Fitting a nanobody to a helix and a strand edge on chorismate mutase

This site asks a binder to handle two kinds of chemistry at once. One part is a helical face where methionines lie among acids and amides, so greasy and polar groups need partners side by side. The other is a β-strand edge offering backbone hydrogen bonds, flanked by aromatic and arginine side chains. The target is chorismate mutase from Anoxynatronum, and the binder is a 123-residue nanobody. Every structure and outcome here is computed, and none has been measured.

Target sequence: MNLMSLRGAITVEEDQAEFIDMAMMELMNTLIQQNQLNEDQVVNLIVSATSDLVSRYPSVVVREQLGWNDTAILNVEEKVVIGQLPRCIRVLLTIQTPLTKSELVHVYLREAVKLRPDWQ

Starting nanobody: QVQLQESGGGLVQAGSSLRLACAATGSIDNIAASGWYRQAPGKQRGMVAIILNDGNAFYADSVKGRFTISRDNAKNTVYLQMNSLKPEDTATYYCHASLLVYRGGTVFTMSYWGQGTQVTVSS

The two are predicted to dock like this:
């Protein structure tokens, strides 16, 4: 078992609770599926959102739909920077996993693909 | 490439029902999410309903309880059942799909859109 970090990001079409919930669930489902995660592997989850997303904590669906009631979760605000990607949720998971670093799958959905320009 | 083709739009009276279909063709193996969006004249395109690959569905508040999204994987088709239609539901309805793309330990999405189908609801 190794202590590893997983990263992910997604954009939200509008600042509305349902859109934030949908985007966060899409991101989390992809991370879980691609890395074969279950809650007992997760040490903590840090969730950031840009300041233009104020209608909902993205972490709500992690509790209410995924049922991750034992995971330490922190919601933070993304620093405002000129030219930043708007309406963006990012996650950082610290996990215990048998996977090696090269086997981990990081996830960048919708417009968050722009955060990885090396994938052009 | 993925192509999305909408069907089922039309002109109906308020209170009527319609069923939209979106058939997907091409390289469709890794769909993460499918959905319906709509755009009325002079308005921005907005989400109507999304279905994730785990089967969870999400709806805009204005359509909850009236619209149902579903997926038939054997036909590669996503449906939107629209009941109790109102004049404010008048819009062009667009099918959307997000496909996963894998590269070097990272997953991204690509978005694909249909051409749109018109729904007009008269009072």

Numbering is sequential along each chain, with no antibody scheme. Swaps are always in the binder, and each mutant is compared with the parent, the best design so far. At the start, CDR2 lies on the target's helical face and CDR3 pairs with its strand.

The first mutant combines Tyr59 to Leu with Phe108 to Trp. Tyr59 hydrogen-bonds through its backbone to target Glu18, while Phe108 sits among target Tyr108, Val113, Arg116 and Trp119. The predicted effect on affinity is severely detrimental. No reliable pose emerges. The indole may be too large for that pocket, though losing the tyrosine could also unsettle CDR2.

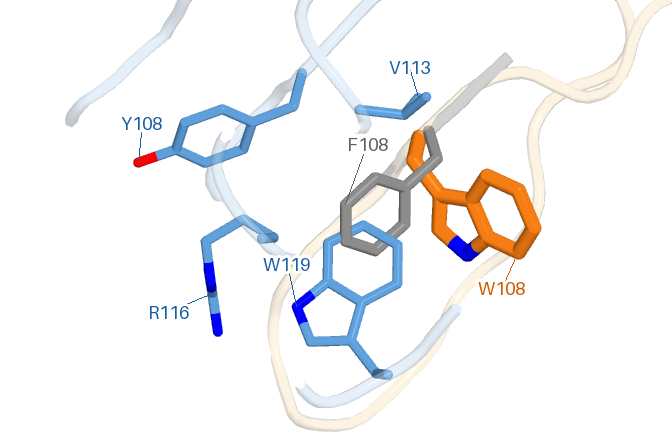
Phe108 to Trp among target Tyr108, Val113, Arg116 and Trp119, with the old side chain gray, the new one orange and target residues blue. Throughout, dashed lines are the polar contacts of just the one model drawn; some don't hold up in repeat predictions, and the text doesn't count them.

In CDR2, Leu52 to Tyr comes with Asp54 to Asn. The leucine rests on target Met25 and Glu26, and the aspartate hydrogen-bonds to target Asn29. The pair seems to hurt predicted binding. Again the placement is uncertain. Since asparagine keeps the aspartate's shape, I suspect the bulky ring against the helix, but cannot separate the two.

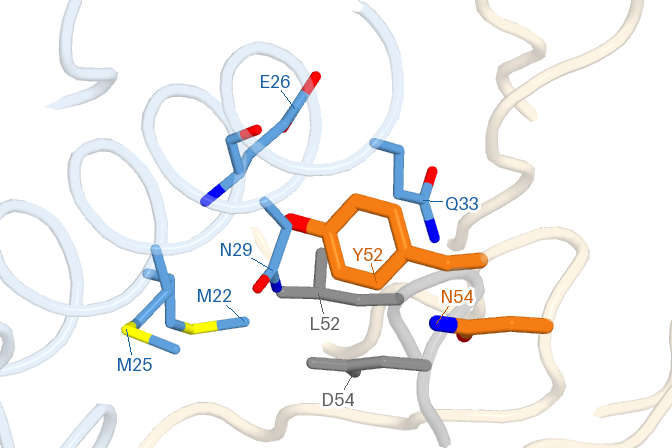
Leu52 to Tyr and Asp54 to Asn near target Met25, Glu26 and Asn29.

Next are Ala33 to Ser and Val107 to Ala. Ala33, in CDR1, grazes target Glu26. Val107 makes backbone bonds with target His106 and Tyr108, and its side chain meets target Gln34, Val105 and Val107. With both swaps, the complex is expected to be more stable, and this becomes the parent. Ser33 still only grazes the glutamate, while Ala107 keeps the backbone bonds and sheds the packing. Perhaps a smaller side chain lets the strands settle together.

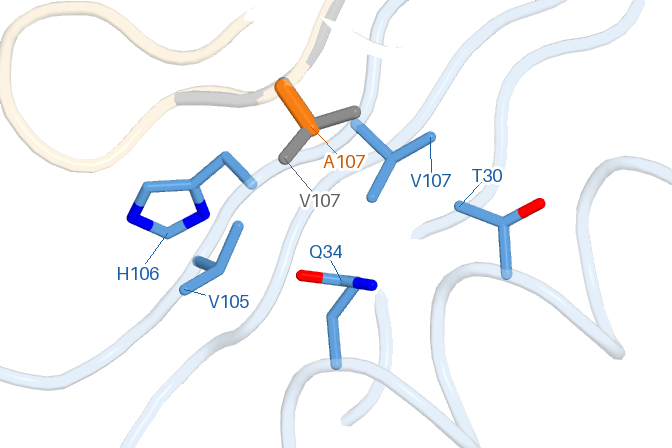
Val107 to Ala beside target Gln34, Val105, His106 and Val107.

Asp54 to Gly is paired with Thr109 to Ser. Asp54 has its bond to target Asn29; Thr109 pairs with the backbone of target Tyr108, lies against Leu109 and bonds to the Arg110 backbone. The predicted outcome is a gain, and both swaps are carried forward. Ser109 keeps all those interactions, while Gly54 holds no lasting contact. Elsewhere the binder picks up packing on target Met22, Gln34 and Gln65 but lets go of Glu18. The trimming may allow a slightly different seating.

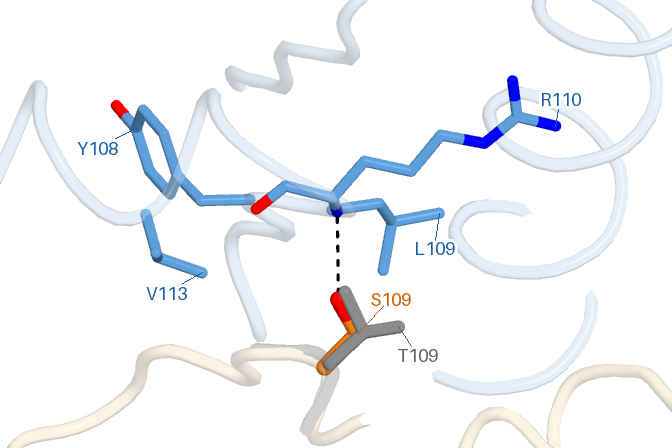
Thr109 to Ser beside target Tyr108, Leu109 and Arg110.

Now take Leu100 to Ile with Arg103 to Glu. Leu100 covers target Thr30 and Gln34, and Arg103 lies on target Trp119 and bonds to its backbone. In terms of modelled binding, this is neither a gain nor a loss, so the parent stays. Ile100 retains only Thr30, and Glu103 disengages. New CDR2 contacts with target Glu18 and Gln65 may compensate, and the arginine appears dispensable in this combination.

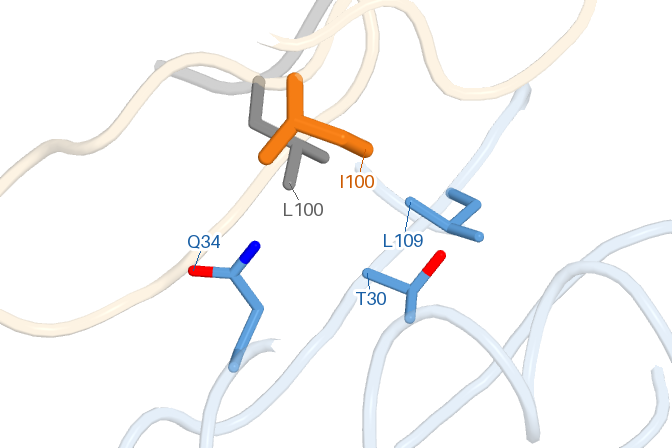
Leu100 to Ile near target Thr30, Gln34 and Leu109.

Ala107 to Val and Ser109 to Thr restore two starting residues. Both current residues pair with the target's strand, and Ser109 also touches target Leu109 and Arg110. Predicted binding is much lower. Val107 regains packing on target Gln34 and Val105, but Thr109 loses the backbone pairing with target Tyr108. Because Ser33 and Gly54 remain, at least one small strand residue evidently matters in this background, probably because β-branching crowds the pairing.

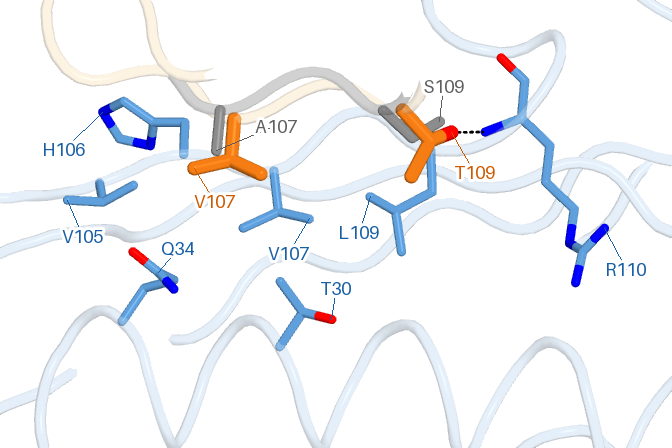
Ala107 to Val and Ser109 to Thr along target Val105, His106, Val107, Leu109 and Arg110.

Another mutant has Asn53 to Tyr and Ser109 to Tyr. Asn53 hydrogen-bonds to target Asn29 and Gln33, while Ser109 holds the end of the strand pairing. The computed effect on affinity is strongly detrimental. The binder finds no convincing pose. A ring at 109 probably lacks room, although the change at 53 could contribute.

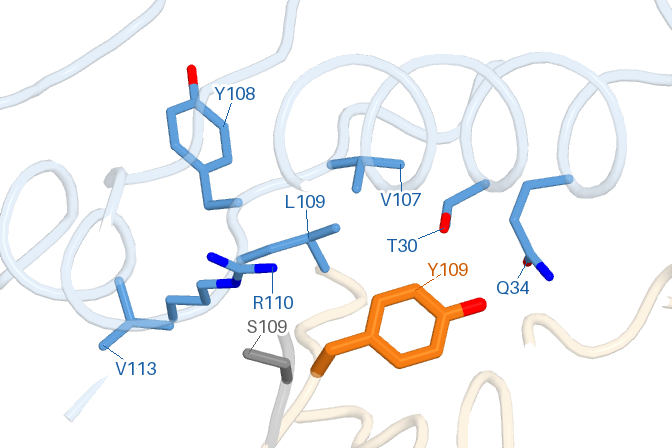
Ser109 to Tyr, laid onto the parent's pose, near target Tyr108, Leu109 and Arg110.

Ile50 to Val accompanies Ala107 to Asp. Ile50 touches target Met22, and Ala107 bonds to the backbone of target His106 and Tyr108. In the prediction, these seem to hurt binding badly. There is no trustworthy complex to inspect. Burying a carboxylate beside the target's valines would be costly, which looks a likelier cause than one carbon lost at 50.

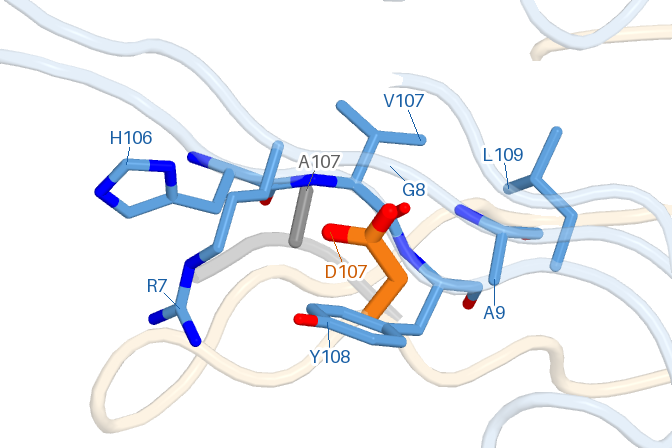
Ala107 to Asp, laid onto the parent's pose, near target His106, Val107 and Tyr108.

Then come Ser33 to Thr and Phe108 to Met. In this parent Ser33 hydrogen-bonds to target Glu26, and Phe108 occupies its pocket beside target Trp119. If the binder acquires both, the complex is predicted to be less stable. Thr33 touches the glutamate without the bond, and Met108 reaches the same neighbors as the ring did. Either the lost bond or a flexible chain replacing a flat surface could account for it.

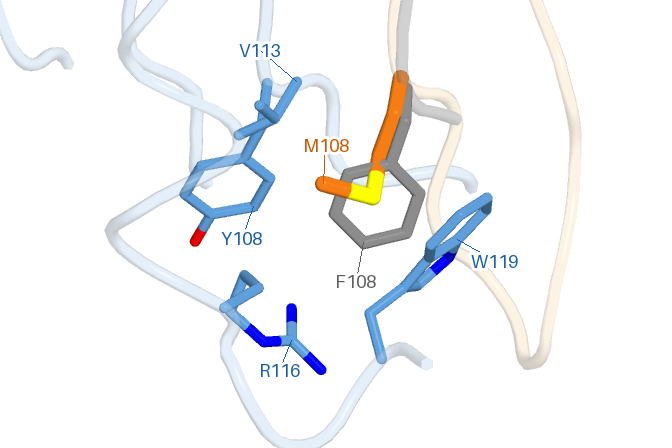
Phe108 to Met among target Tyr108, Val113, Arg116 and Trp119.

Leu100 to Thr is tried with Phe108 to Tyr, changing the residue over target Thr30 and Gln34 and the one in the pocket. Against the parent, the modelled outcome is a loss. Thr100 hardly reaches either partner, while binder Tyr108 keeps the pocket contacts. Reduced nonpolar cover at 100 is a plausible cause, and the added hydroxyl may carry its own desolvation cost.

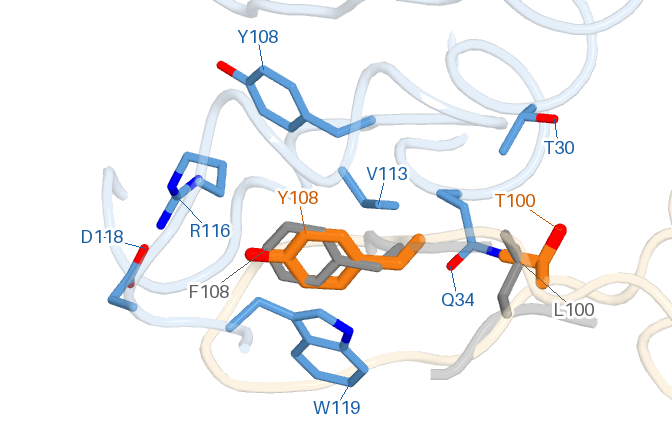
Phe108 to Tyr and Leu100 to Thr with target Thr30, Gln34, Tyr108, Arg116 and Trp119.

Gly54 to Tyr goes with Phe108 to Leu. The glycine has no regular partner, whereas the phenylalanine spans the pocket from target Val113 to Trp119. For predicted binding, this is a step backward. Tyr54 adds packing on target Asn29 and Gln33, but Leu108 no longer reaches Trp119. The pocket may be underfilled, or bulk at 54 unwelcome.

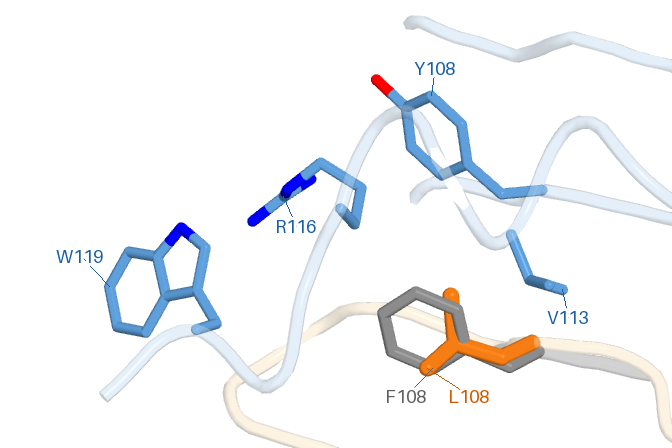
Phe108 to Leu among target Tyr108, Val113, Arg116 and Trp119.

On the helical side are Ile50 to Asn and Phe58 to Glu. Both old residues touch target Met22, and Phe58 also meets Met25 and Gln65. Computed binding is lower. Asn50 leaves Met22 and just brushes target Glu26; Glu58 keeps only Met22. This probably strips the methionines of their nonpolar cover while bringing negative charge to an already acidic helix.

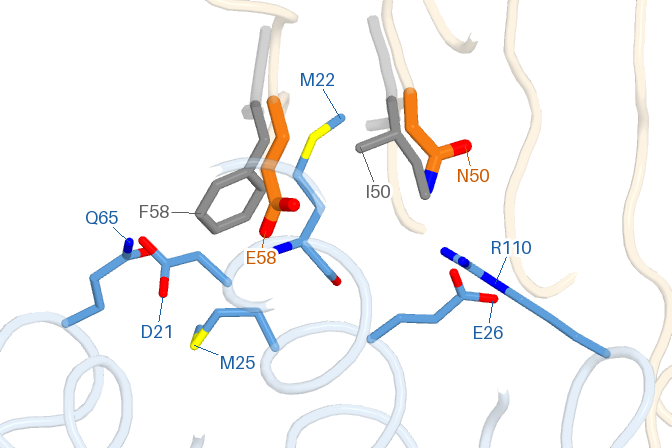
Phe58 to Glu and Ile50 to Asn facing target Asp21, Met22, Met25 and Glu26.

Gly105 to Arg and Thr106 to Pro alter the entry to the binder's strand. Gly105 makes a backbone bond with target His106; Thr106 lies on target His106 and Tyr108 and hydrogen-bonds to Arg116. The expected effect on affinity is detrimental. Arg105 loses the backbone bond and merely skims target Trp119. Pro106 packs well but cannot bond to Arg116, and its ring may distort the approach to the strand.

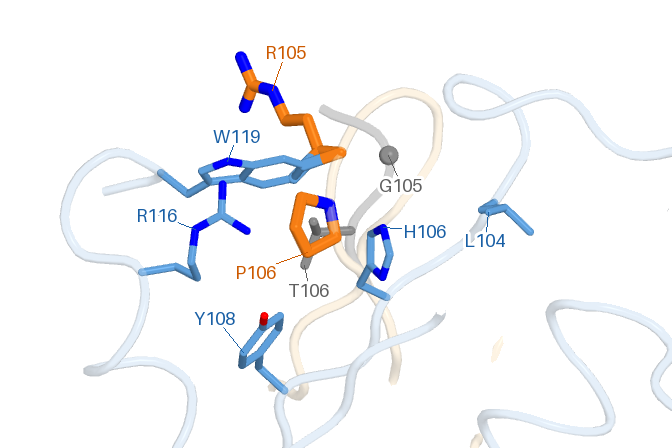
Thr106 to Pro and Gly105 to Arg near target His106, Tyr108, Arg116 and Trp119.

Consider Ala57 to Thr with Gly105 to Asn. Ala57 has no persistent target contact, and Gly105 has its backbone bond to target His106. These seem to help predicted binding, and the mutant becomes the parent. Asn105 preserves that bond and adds one to the backbone of target Lys101, while Thr57 stays clear of the target. The extra bond is an attractive explanation, but CDR2 contacts also shift, so Thr57 may act indirectly.

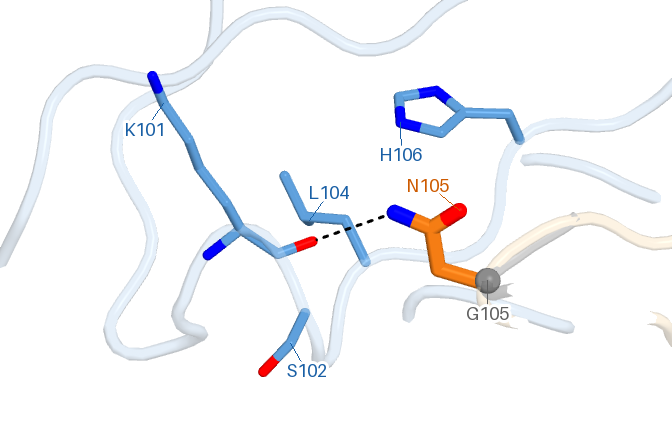
Gly105 to Asn near target Lys101, Ser102, Leu104 and His106.

Ser98 to Asn is combined with Leu100 to Ala. Ser98 sits just within reach of target Glu26, and Leu100 rests on target Thr30 and Gln34. With these swaps the modelled complex is less stable. Asn98 gains a hydrogen bond to Glu26, but Ala100 loses contact and binder Asn105 releases target Lys101. As with threonine at 100, a shorter side chain probably leaves that patch uncovered.

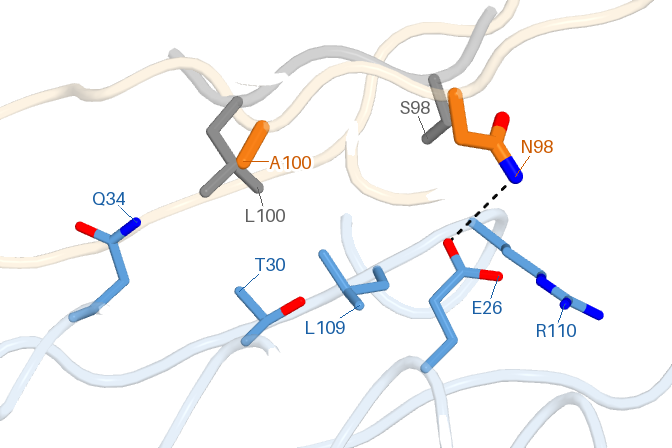
Leu100 to Ala and Ser98 to Asn facing target Glu26, Thr30 and Gln34.

Next, Ser33 to His joins Ser109 to Leu. Ser33 bonds to target Glu26, and Ser109 to the backbone of target Tyr108 and Arg110. The predicted outcome is a heavy loss. His33 keeps the glutamate bond, but Leu109 forfeits both of its hydrogen bonds and retains only packing on target Leu109. This fits the threonine and tyrosine mutants in suggesting a small polar residue belongs at 109.

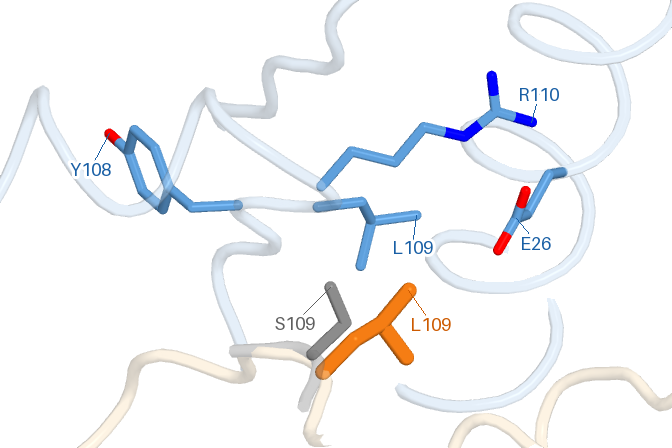
Ser109 to Leu near target Glu26, Tyr108, Leu109 and Arg110.

Ser33 to Arg comes with Thr106 to Tyr. The serine's partner is target Glu26, and the threonine's are target Tyr108 and Arg116. In terms of predicted binding, the mutant is level with the parent and is not kept. Arg33 forms a salt bridge with Glu26 but approaches the like charge of target Arg110. Tyr106 bonds to target Arg7 and Arg116 and packs more widely. Repulsion and desolvation may cancel these additions.

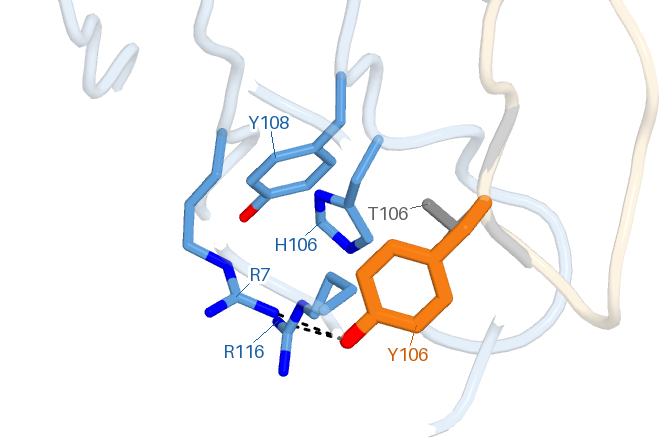
Thr106 to Tyr among target Arg7, His106, Tyr108 and Arg116.

Leu52 to Ser is paired with Gly54 to Met. Leu52 lies on target Met25 and Glu26, while Gly54 grazes target Asn29. Computed binding is far lower. Ser52 abandons both partners, Met54 settles on target Asn29 and Gln33, and the CDR1 contacts with Glu26 disappear. Packing at 54 apparently cannot replace the leucine, and may itself displace the loops.

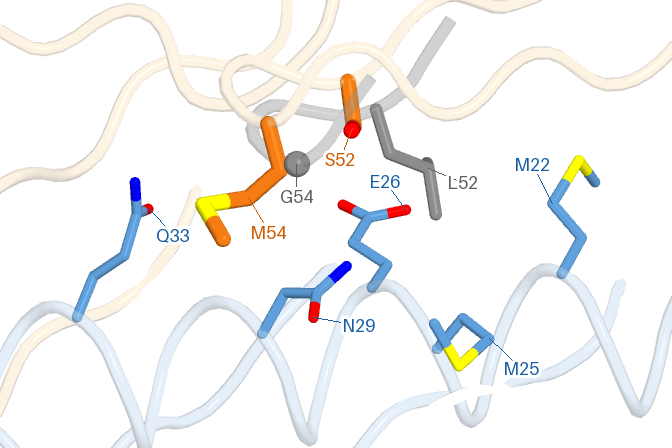
Leu52 to Ser and Gly54 to Met facing target Met25, Glu26, Asn29 and Gln33.

The best design carries Ala33 to Ser, Asp54 to Gly, Ala57 to Thr, Gly105 to Asn, Val107 to Ala and Thr109 to Ser. It is predicted to bind far better than the start, with a confidently modelled interface.

Final nanobody: QVQLQESGGGLVQAGSSLRLACAATGSIDNIASSGWYRQAPGKQRGMVAIILNGGNTFYADSVKGRFTISRDNAKNTVYLQMNSLKPEDTATYYCHASLLVYRGNTAFSMSYWGQGTQVTVSS

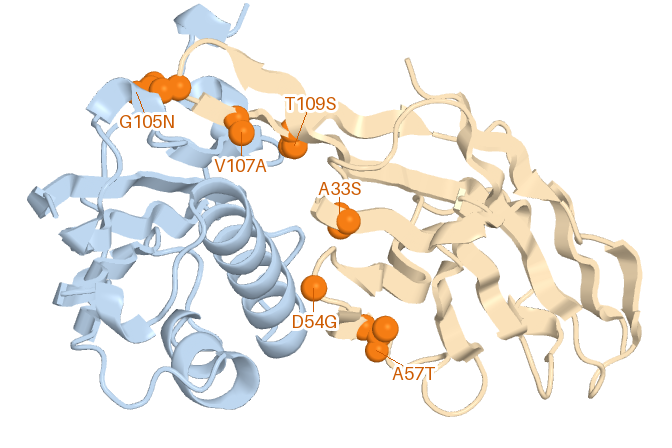
The final complex, with the target pale blue, the binder pale orange and side chains that differ from the start as orange spheres.

Since swaps came in pairs, preferences at single positions remain inferences. The predictions favor a CDR3 that pairs closely with the backbone of target His106 and Tyr108, using small residues at binder 107 and 109, here alanine and serine. Between them they favor phenylalanine at 108, filling the pocket of target Tyr108, Val113, Arg116 and Trp119. Asparagine at 105 offers a further bond to the target backbone, and a leucine-sized side chain at 100 covers target Thr30 and Gln34.

On the helix, they favor nonpolar Ile50, Leu52 and Phe58 over the target's methionines, glycine at 54, and a hydrogen-bond donor at 33 for target Glu26. Binder positions 33, 103 and 106 appear to allow some variety. The things to avoid are bulk, branching or charge at 107 and 109, proline at the strand's entry, and polar replacements over the methionines. Added side-chain contacts do not reliably improve predicted binding, least of all when backbone hydrogen bonds are lost with them.